# Antibody Fv designs against Cas2 from Spirochaetota

The target is the CRISPR-associated endoribonuclease Cas2 from Spirochaetota, possibly one domain of it: MDFEENGKLISIDPFRNQDKISTKSEKWIVLYDIRDNKRLRKVAKIMENYGIRVQKSVFEIFASSDVIQRLRYRVQKVIMIDDYVLYINVCEEDWQKQIKYGVKACGYEQKDFQIL

The starting Fv, VH then VL, numbered sequentially along each chain: VH: EVKLHQSGAELVNPGASVKISCKAPGYDFTYSFMEWVKQRPGHGLEWIGEIYPYDGGTNYNEKFKDKATFTADTSSNTAYMQLSSLTSDDSAVYYCAKSPFGYWGQGTTVTVSS VL: DIELTQSPSSMYASLGERVTITCKASQDIEDIINWFQQKPGKSPKTLIYHADSLADGVPSRFSGSGSGQDYSLIISSLEFEDMGIYYCLQDYDSPATFGGGTKLELK

Folding the sequences together gives this model.
């Protein structure tokens, strides 16, 4: 039995991976050092629309490259010459190797519970 | 000192193309967005778009996406805007500006003969 | 696109007068608004960035205020050299957009 998606026949081959670049979600870590409190709050607010804060100035973002490009352009409109932002794309293999301590703080993870 | 110097005035025929340069010494050109702005008499200022020289990433105003093309040369600290298929509506002064618009070039007047 | 409505489009003012120019955005732009001065035949000069931050080398008689959708540029005591056209710009969301300009002339 072949599987179908959107009315098209899809063949699944576990040993074959086509190198088709798509808009699938990628794993990103974004770090920043913003030298002004007003700009810092604006950058943090932007980041919160795209990902999850894991440190005061560190976010994990799961998004397509197009979304990341839009994030980068939004952030650059706020930052000034003395500010610093670093975007790190992490492949899935290395993402799965992360070792975290203290990551269960409230507000890090979305749960099935109601969010107010 | 940050100083943006643009190429000189252009007088061109309809349907031609023009390439405006913006030499941008005095700061880290590679890691700063370069903005492009159009000004016509009676039409105020219009944002054309921007380029990030490090990776060549661009954002175009939809109105100009088929008109303007940005490039940047990090070895010469120079940004470029090419305007294609020129018409009389493209006659204007064009500015480059360092993001976030803290420093502006002197402007380049483009005149499309009618 | 975010529209910026600048008021007035032109005005006359006397030396020493307090001048206020307003810029209203069609949506909240979270203080991501700049103010420019342009004199005849010159490129724009940035006065205020991010609603209220004075740019380097700009006289302290210039200030900016506002939040949300409503922003103002204020000249506390008008000087002769302040004649020209003033523009606001939002760079909160793409495409960046300018106000229509305010021409400031000596009475």

Every structure and binding effect described here is a computed prediction, plausible perhaps, but not a measurement.

## 1. VL I32E

I32 sits in CDR-L1 of the starting Fv, where its nonpolar side chain lies against target K42. The replacement puts a negatively charged glutamate there. In silico, the design underperforms the starting Fv, which remains the parent sequence. The model does not place E32 reliably, so no new contact can be read from it. A likely reason is that this spot favors a nonpolar side chain, even with a lysine close by.

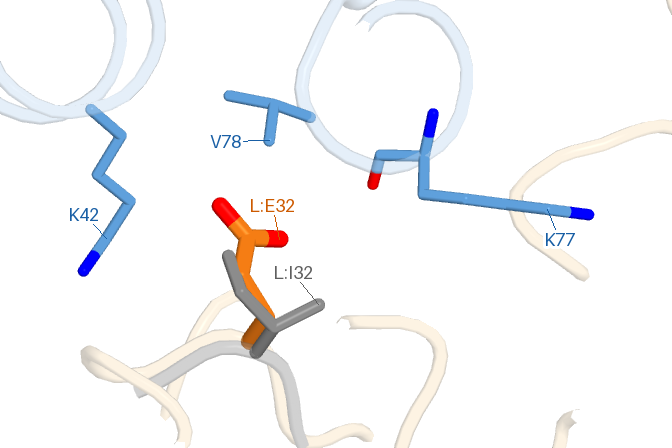
VL I32E laid onto the earlier design's pose, with the old side chain gray, the new one orange and target residues K42, K77 and V78 blue. Only one of the repeated predictions is pictured each time, with dashes for its possible hydrogen bonds; the discussion ignores those that don't recur across predictions.

## 2. VL I32D

The same isoleucine, still resting on target K42, is now replaced by aspartate, an acid with a shorter side chain. This design also scores below the parent sequence, which stays unchanged. Again the position of the new side chain is too uncertain to interpret. The shared feature of D32 and E32 is a charge in place of a nonpolar group, and that is probably what costs predicted binding.

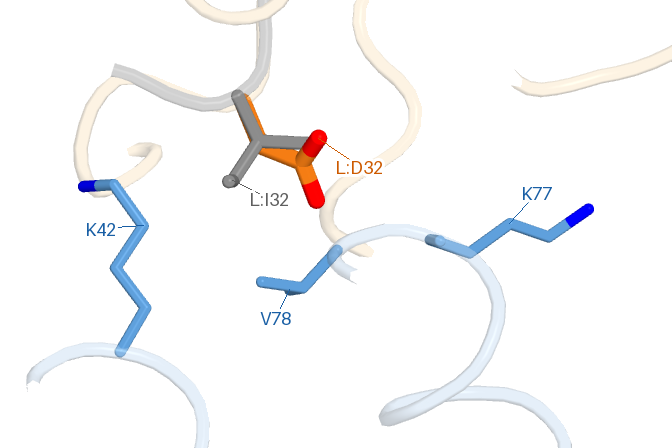
VL I32D laid onto the earlier design's pose, with target residues K42, K77 and V78.

## 3. VH S99T/VL S94P

Two replacements come together. S99, in CDR-H3, makes only slight contact with target Q76, and S94, in CDR-L3, has no lasting contact with the target. Predicted affinity is higher than for the parent sequence, so T99 and P94 are both carried forward. T99 grazes target Q76 and K77, while P94 rests against target Y73. The binder also settles into a shifted pose: VH Y27 and D28 reach target I81 and VH F33 reaches K77, but VH N59 leaves Y73 and the backbone of VL E30 loses its hydrogen bond to K42. The new nonpolar contact of P94 with an aromatic residue may help, though the pair cannot be separated.

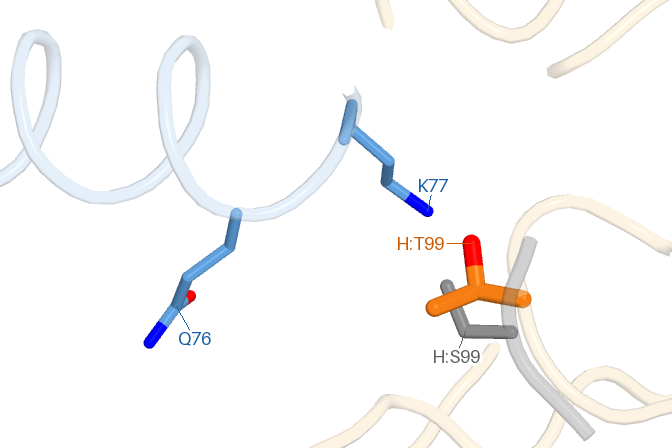
VH S99T, with the old binder laid onto the new pose and target residues Q76 and K77.

## 4. VH T58V/VL D93Y

T58, in CDR-H2, has no lasting contact with the target. D93, in CDR-L3, forms a salt bridge with target R74. Valine and tyrosine replace them. The design is inferior by the score, and the parent sequence keeps T58 and D93. V58 still finds no steady partner, and Y93 turns up against target L9 in a shifted pose. VH D28 loses I81, VH F33 loses K77, and VH E50 loses a hydrogen bond to Y73. Giving up the negative charge opposite R74 is a plausible cause, but T58V is not tested alone.

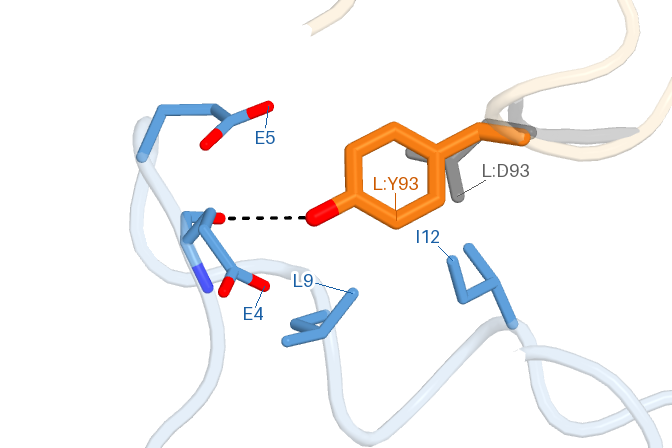
VL D93Y, with the old binder laid onto the new pose and target residues E4, E5, L9 and I12.

## 5. VH Y52D/VH T99R

Both replacements are in VH. Y52, in CDR-H2, lies against target Q76, and T99, in CDR-H3, lightly touches target Q76 and K77. Here Y52 becomes an acid and T99 a base. Predicted binding is reduced, and neither change is kept. Neither new side chain is placed with confidence, so the contacts offer no explanation. One possibility is that R99 brings a positive charge toward the positively charged K77, but the share of each replacement is unknown.

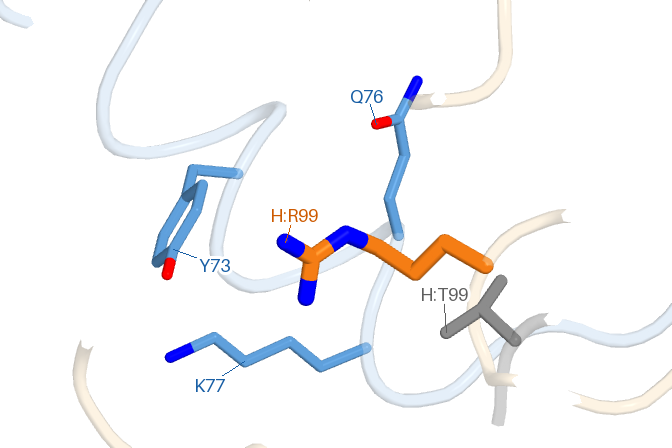
VH T99R, with target residues Y73, Q76 and K77.

## 6. VH Y52R/VL I32F

Y52 again starts against target Q76. VL I32, since the earlier shift in pose, lies against target V78. Arginine replaces the first and phenylalanine the second. This design outperforms the parent sequence in silico, and both R52 and F32 are carried forward. R52 hydrogen-bonds to target Q76 and still lies against it, despite sitting near the like-charged R72. F32 covers target I46 and R74. As the pose shifts, VL D31 loses its salt bridge with K42 and VL D91 loses the one with K77. The larger nonpolar surface of F32 may outweigh those losses, though R52 could contribute as well.

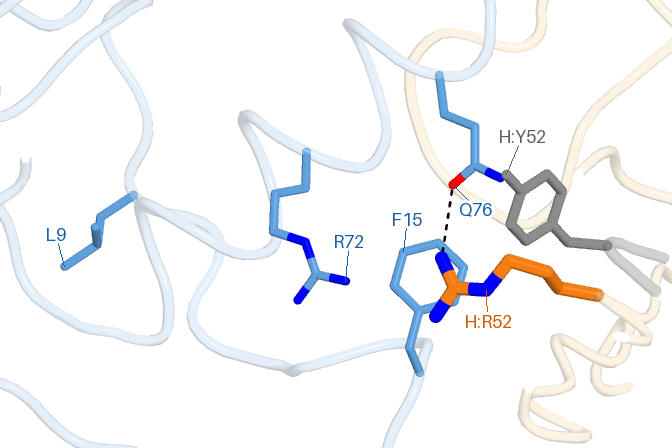
VH Y52R, with target residues L9, F15, R72 and Q76.

## 7. VH G57Q/VL D91N

G57, in CDR-H2, has no steady contact with the target. D91, in CDR-L3, now only skims target Y73 and K77. Glutamine and asparagine replace them. The score is above that of the parent sequence, and Q57 and N91 join it. Q57 remains without a lasting partner, while N91 sits more firmly against target K77 in a shifted pose. Since D91N removes a negative charge beside a lysine, simple charge attraction does not account for the gain, and the contacts leave it largely unexplained.

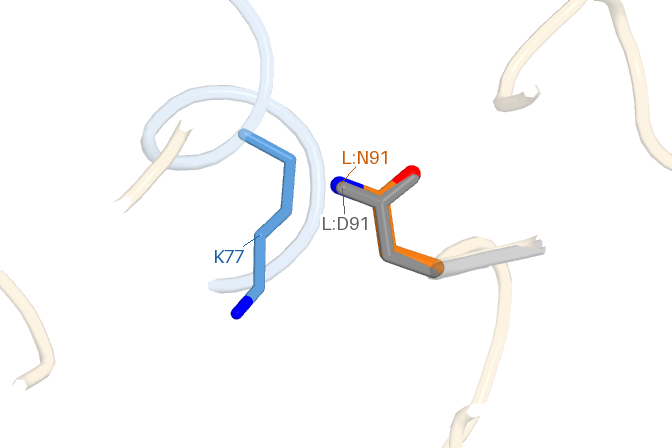
VL D91N, with target residue K77.

## 8. VH Y27F/VL D31N

Y27, in CDR-H1, touches target I81 lightly, and D31, in CDR-L1, is just within reach of target K45. The replacements remove a hydroxyl from the first and the charge from the second. Predicted affinity is lower, so Y27 and D31 stay in the parent sequence. F27 actually makes fuller contact with I81, but N31 has no steady contact with the target. The lost negative charge near target lysines is the likelier cause, although the two changes are not separated.

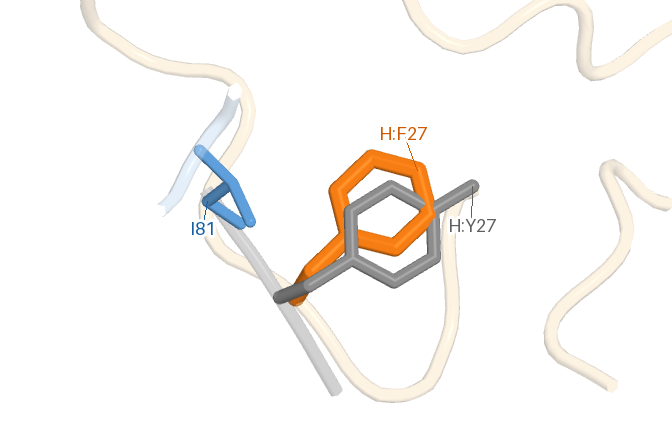
VH Y27F, with the old binder laid onto the new pose and target residue I81.

## 9. VL S53Q

S53, in CDR-L2, makes slight contact with target K38 and K42. Glutamine is longer and still polar. This single replacement scores below the parent sequence, which keeps S53. Q53 does lie more fully against both lysines, but the pose shifts and VL D52 loses its salt bridge with K38. Perhaps the larger polar side chain is held against the lysines without a hydrogen bond to repay it.

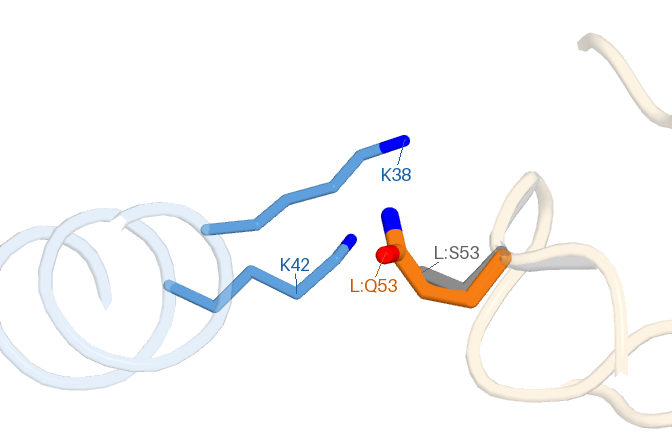
VL S53Q, with the old binder laid onto the new pose and target residues K38 and K42.

## 10. VL S53L

The same serine, grazing target K38 and K42, is replaced by leucine, which is similarly extended but nonpolar. Predicted binding is improved, and L53 enters the parent sequence. L53 rests against both lysines, and VL D31 forms a salt bridge with K42. In exchange, VL H50 loses a hydrogen bond to K42, and VL D52 loses both its salt bridge with K38 and a backbone hydrogen bond to it. As Q53 makes similar contacts and also costs the D52 salt bridge, the nonpolar character of leucine is the likeliest difference.

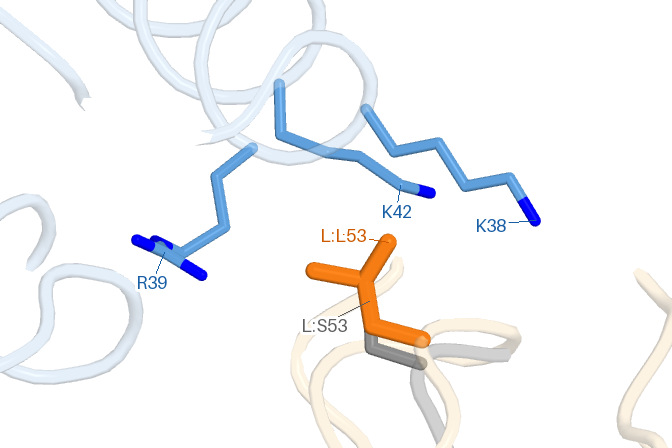
VL S53L, with target residues K38, R39 and K42.

## 11. VH P100Q

P100, in CDR-H3, lies against target K77 and M80. Glutamine gives this position a polar side chain that can hydrogen-bond. Predicted binding is essentially unchanged, and the parent sequence keeps P100. The side chain of Q100 hydrogen-bonds to the backbone of target Q76 and I79 and stays against K77, but contact with M80 goes, as does the salt bridge between VH E35 and K77. The new polar contacts probably offset what is lost.

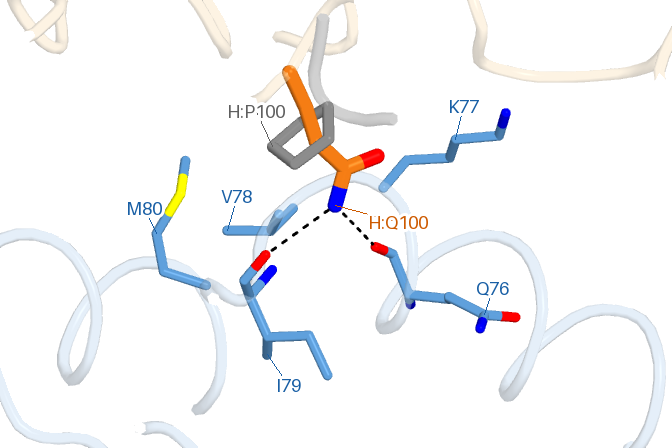
VH P100Q, with target residues Q76, K77, V78, I79 and M80.

## 12. VH P100D/VL A51W

P100 again starts against target K77 and M80, now changing to aspartate. A51, in CDR-L2, brushes target K42 and becomes the much bulkier tryptophan. The design is far inferior by the score, and both original residues stay. D100 keeps K77 but not M80, and W51 touches K42 no more firmly than alanine does. VL D31 swaps its salt bridge from K42 to K45, and VL Y92 gains a hydrogen bond to R74. The bulk of W51 may be hard to accommodate, but the pair does not show which replacement does the damage.

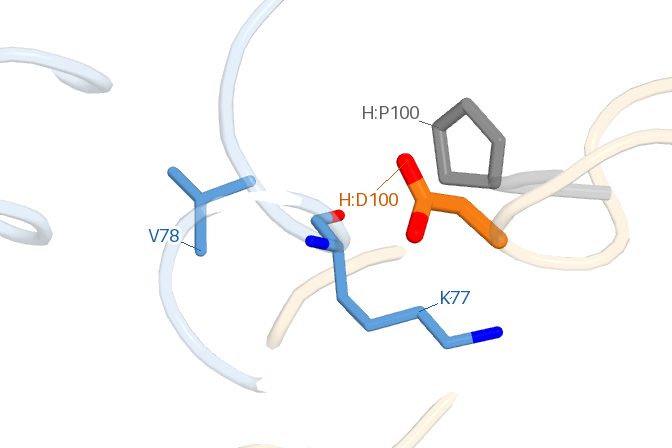
VH P100D, with the old binder laid onto the new pose and target residues K77 and V78.

## 13. VH P100R/VL Y92N

P100 is replaced once more, this time by arginine. Y92, in CDR-L3, lies against target R74 and hydrogen-bonds to it through its own backbone; asparagine takes its place. In silico, this design greatly underperforms the parent sequence, which is left as it was. R100 hydrogen-bonds to the backbone of target Q76 and I79 and rests against K77, much as Q100 does. N92 keeps a hydrogen bond to R74 without the packing. The shifted pose loses three VL contacts: E30 with N49, D31 with K42 and F32 with V78. Setting a positive charge beside K77 may contribute, as may the loss of the aromatic Y92.

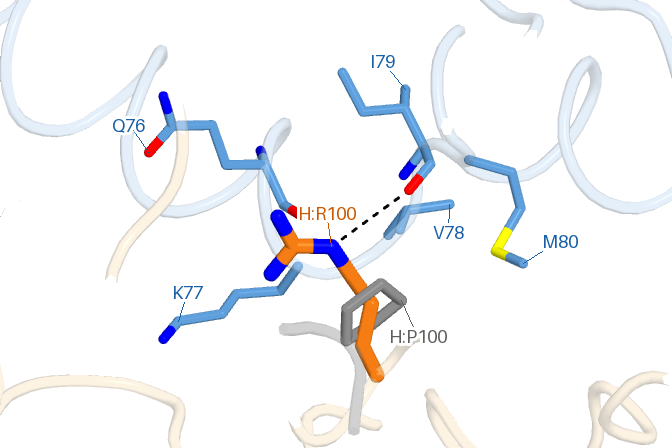
VH P100R, with target residues Q76, K77, V78, I79 and M80.

## 14. VH Y27H/VL E30M

Y27 has its light contact with target I81, and E30, in CDR-L1, hydrogen-bonds to target N49. Histidine and methionine replace them. The score is about level with that of the parent sequence, which retains Y27 and E30. H27 touches I81 as lightly as tyrosine does, and M30 only brushes N49. VL D31 gains a salt bridge with K45, which may compensate for the missing hydrogen bond.

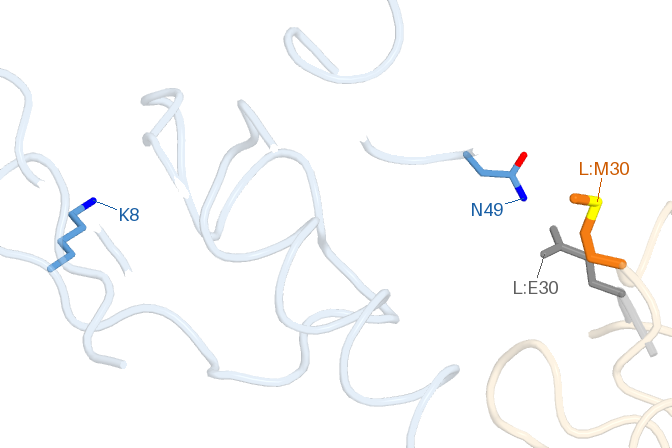
VL E30M, with target residues K8 and N49.

## 15. VH E50F/VL Y92M

E50, in CDR-H2, makes a salt bridge with target K77 and both hydrogen-bonds to and lies against target Y73. Y92 holds target R74 through packing and a backbone hydrogen bond. Phenylalanine and methionine replace them. Predicted affinity is far lower, and neither replacement is kept. F50 lies against target F15 and Y73, while M92 makes only slight contact with Y73 and R74. VH R52 exchanges its hydrogen bond to Q76 for one to Q69, VL E30 trades N49 for a salt bridge with R74, VL Y49 gains V78, and VL D31 loses K42. The missing negative charge opposite K77 is a likely contributor, but Y92M may matter too.

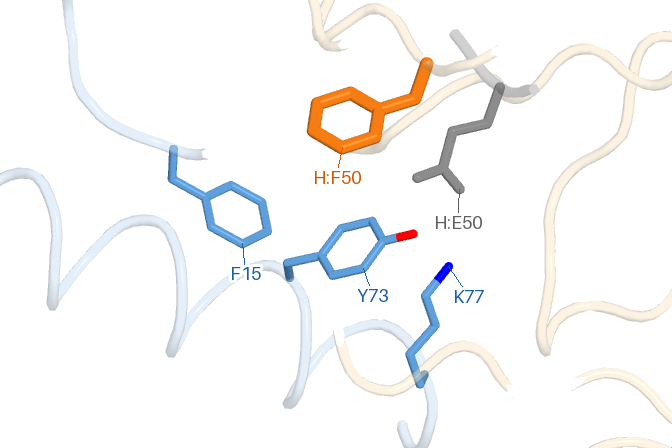
VH E50F, with target residues F15, Y73 and K77.

## 16. VH E35Q/VH D55Y

E35, in CDR-H1, forms a salt bridge with target K77, and D55, in CDR-H2, comes just within touch of target R72. Both acids give way to uncharged side chains. The design scores far below the parent sequence, which keeps both. Q35 barely reaches K77, and Y55 has the same slight contact with R72 as before. VH T99 now lies against K77 and VL H50 hydrogen-bonds to K42, but VH R52 loses its hydrogen bond to Q76 and the backbone of VL Y92 loses the one to R74. Removing two negative charges from a basic surface probably hurts; how much each matters is not resolved.

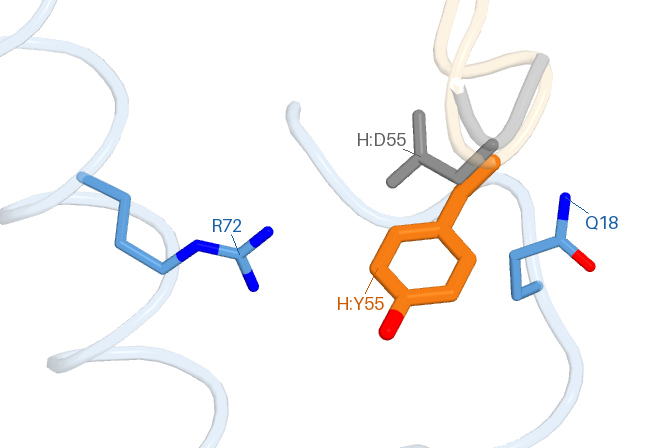
VH D55Y, with target residues Q18 and R72.

## 17. VL L53S/VL N91D

This design returns two VL positions to their starting residues. L53 lies against target K38 and K42, and N91 against target K77. Predicted binding is reduced, so L53 and N91 remain. S53 only grazes its two lysines, while D91 keeps its contact with K77. VH T99 gains a hydrogen bond to K77, VL H50 one to K42 and the backbone of VL D52 one to K38, yet VL D31 loses its salt bridge with K42. Less nonpolar cover at position 53 is a reasonable explanation, with some doubt because N91D comes with it.

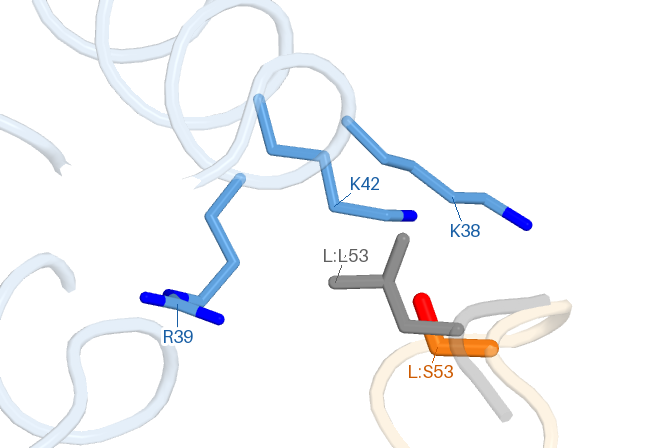
VL L53S, with target residues K38, R39 and K42.

## The final sequence

The best design overall is the parent sequence left standing after design 10. It carries VH Y52R, G57Q and S99T with VL I32F, S53L, D91N and S94P, and its predicted affinity is far higher than that of the starting Fv.

The final Fv, VH then VL: VH: EVKLHQSGAELVNPGASVKISCKAPGYDFTYSFMEWVKQRPGHGLEWIGEIRPYDGQTNYNEKFKDKATFTADTSSNTAYMQLSSLTSDDSAVYYCAKTPFGYWGQGTTVTVSS VL: DIELTQSPSSMYASLGERVTITCKASQDIEDFINWFQQKPGKSPKTLIYHADLLADGVPSRFSGSGSGQDYSLIISSLEFEDMGIYYCLQNYDPPATFGGGTKLELK

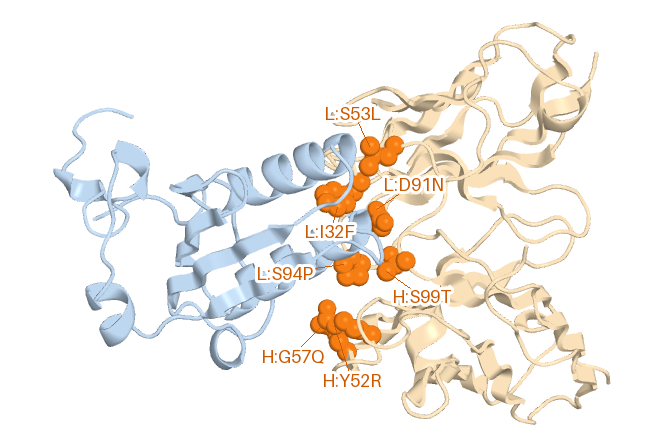
The whole final complex, with the target pale blue, the binder pale orange and the side chains that differ from the start shown as orange spheres.

## What this target wants from a binder

The predictions favor acids placed opposite the target's basic residues. In the final model, VH E35 and E50 pair with K77, VL D31 and D52 with K42, and VL D93 with R74. Designs that remove the charge at VH 35, VH 50, VL 31 or VL 93 all score lower, though always alongside a second replacement.

More acid is not automatically better. VL 32 favors a nonpolar side chain: glutamate and aspartate each lower the score alone, while phenylalanine belongs to an improving pair. VL 53 favors leucine, which lies along K38 and K42; glutamine there scores lower despite similar contacts.

VH 100 suits proline, against K77 and M80. Glutamine is tolerated, while aspartate and arginine appear only in pairs that score far lower. VL 92 is best left as tyrosine, against R74, since both pairs that change it fall far behind.

Other preferences are less certain. Arginine at VH 52, threonine at VH 99, asparagine at VL 91 and proline at VL 94 all arrive in improving pairs, so their separate worth is unknown. Glutamine at VH 57 does too, without a steady contact to explain it. It seems wise to avoid arginine at VH 99 and tryptophan at VL 51, although neither is tested alone.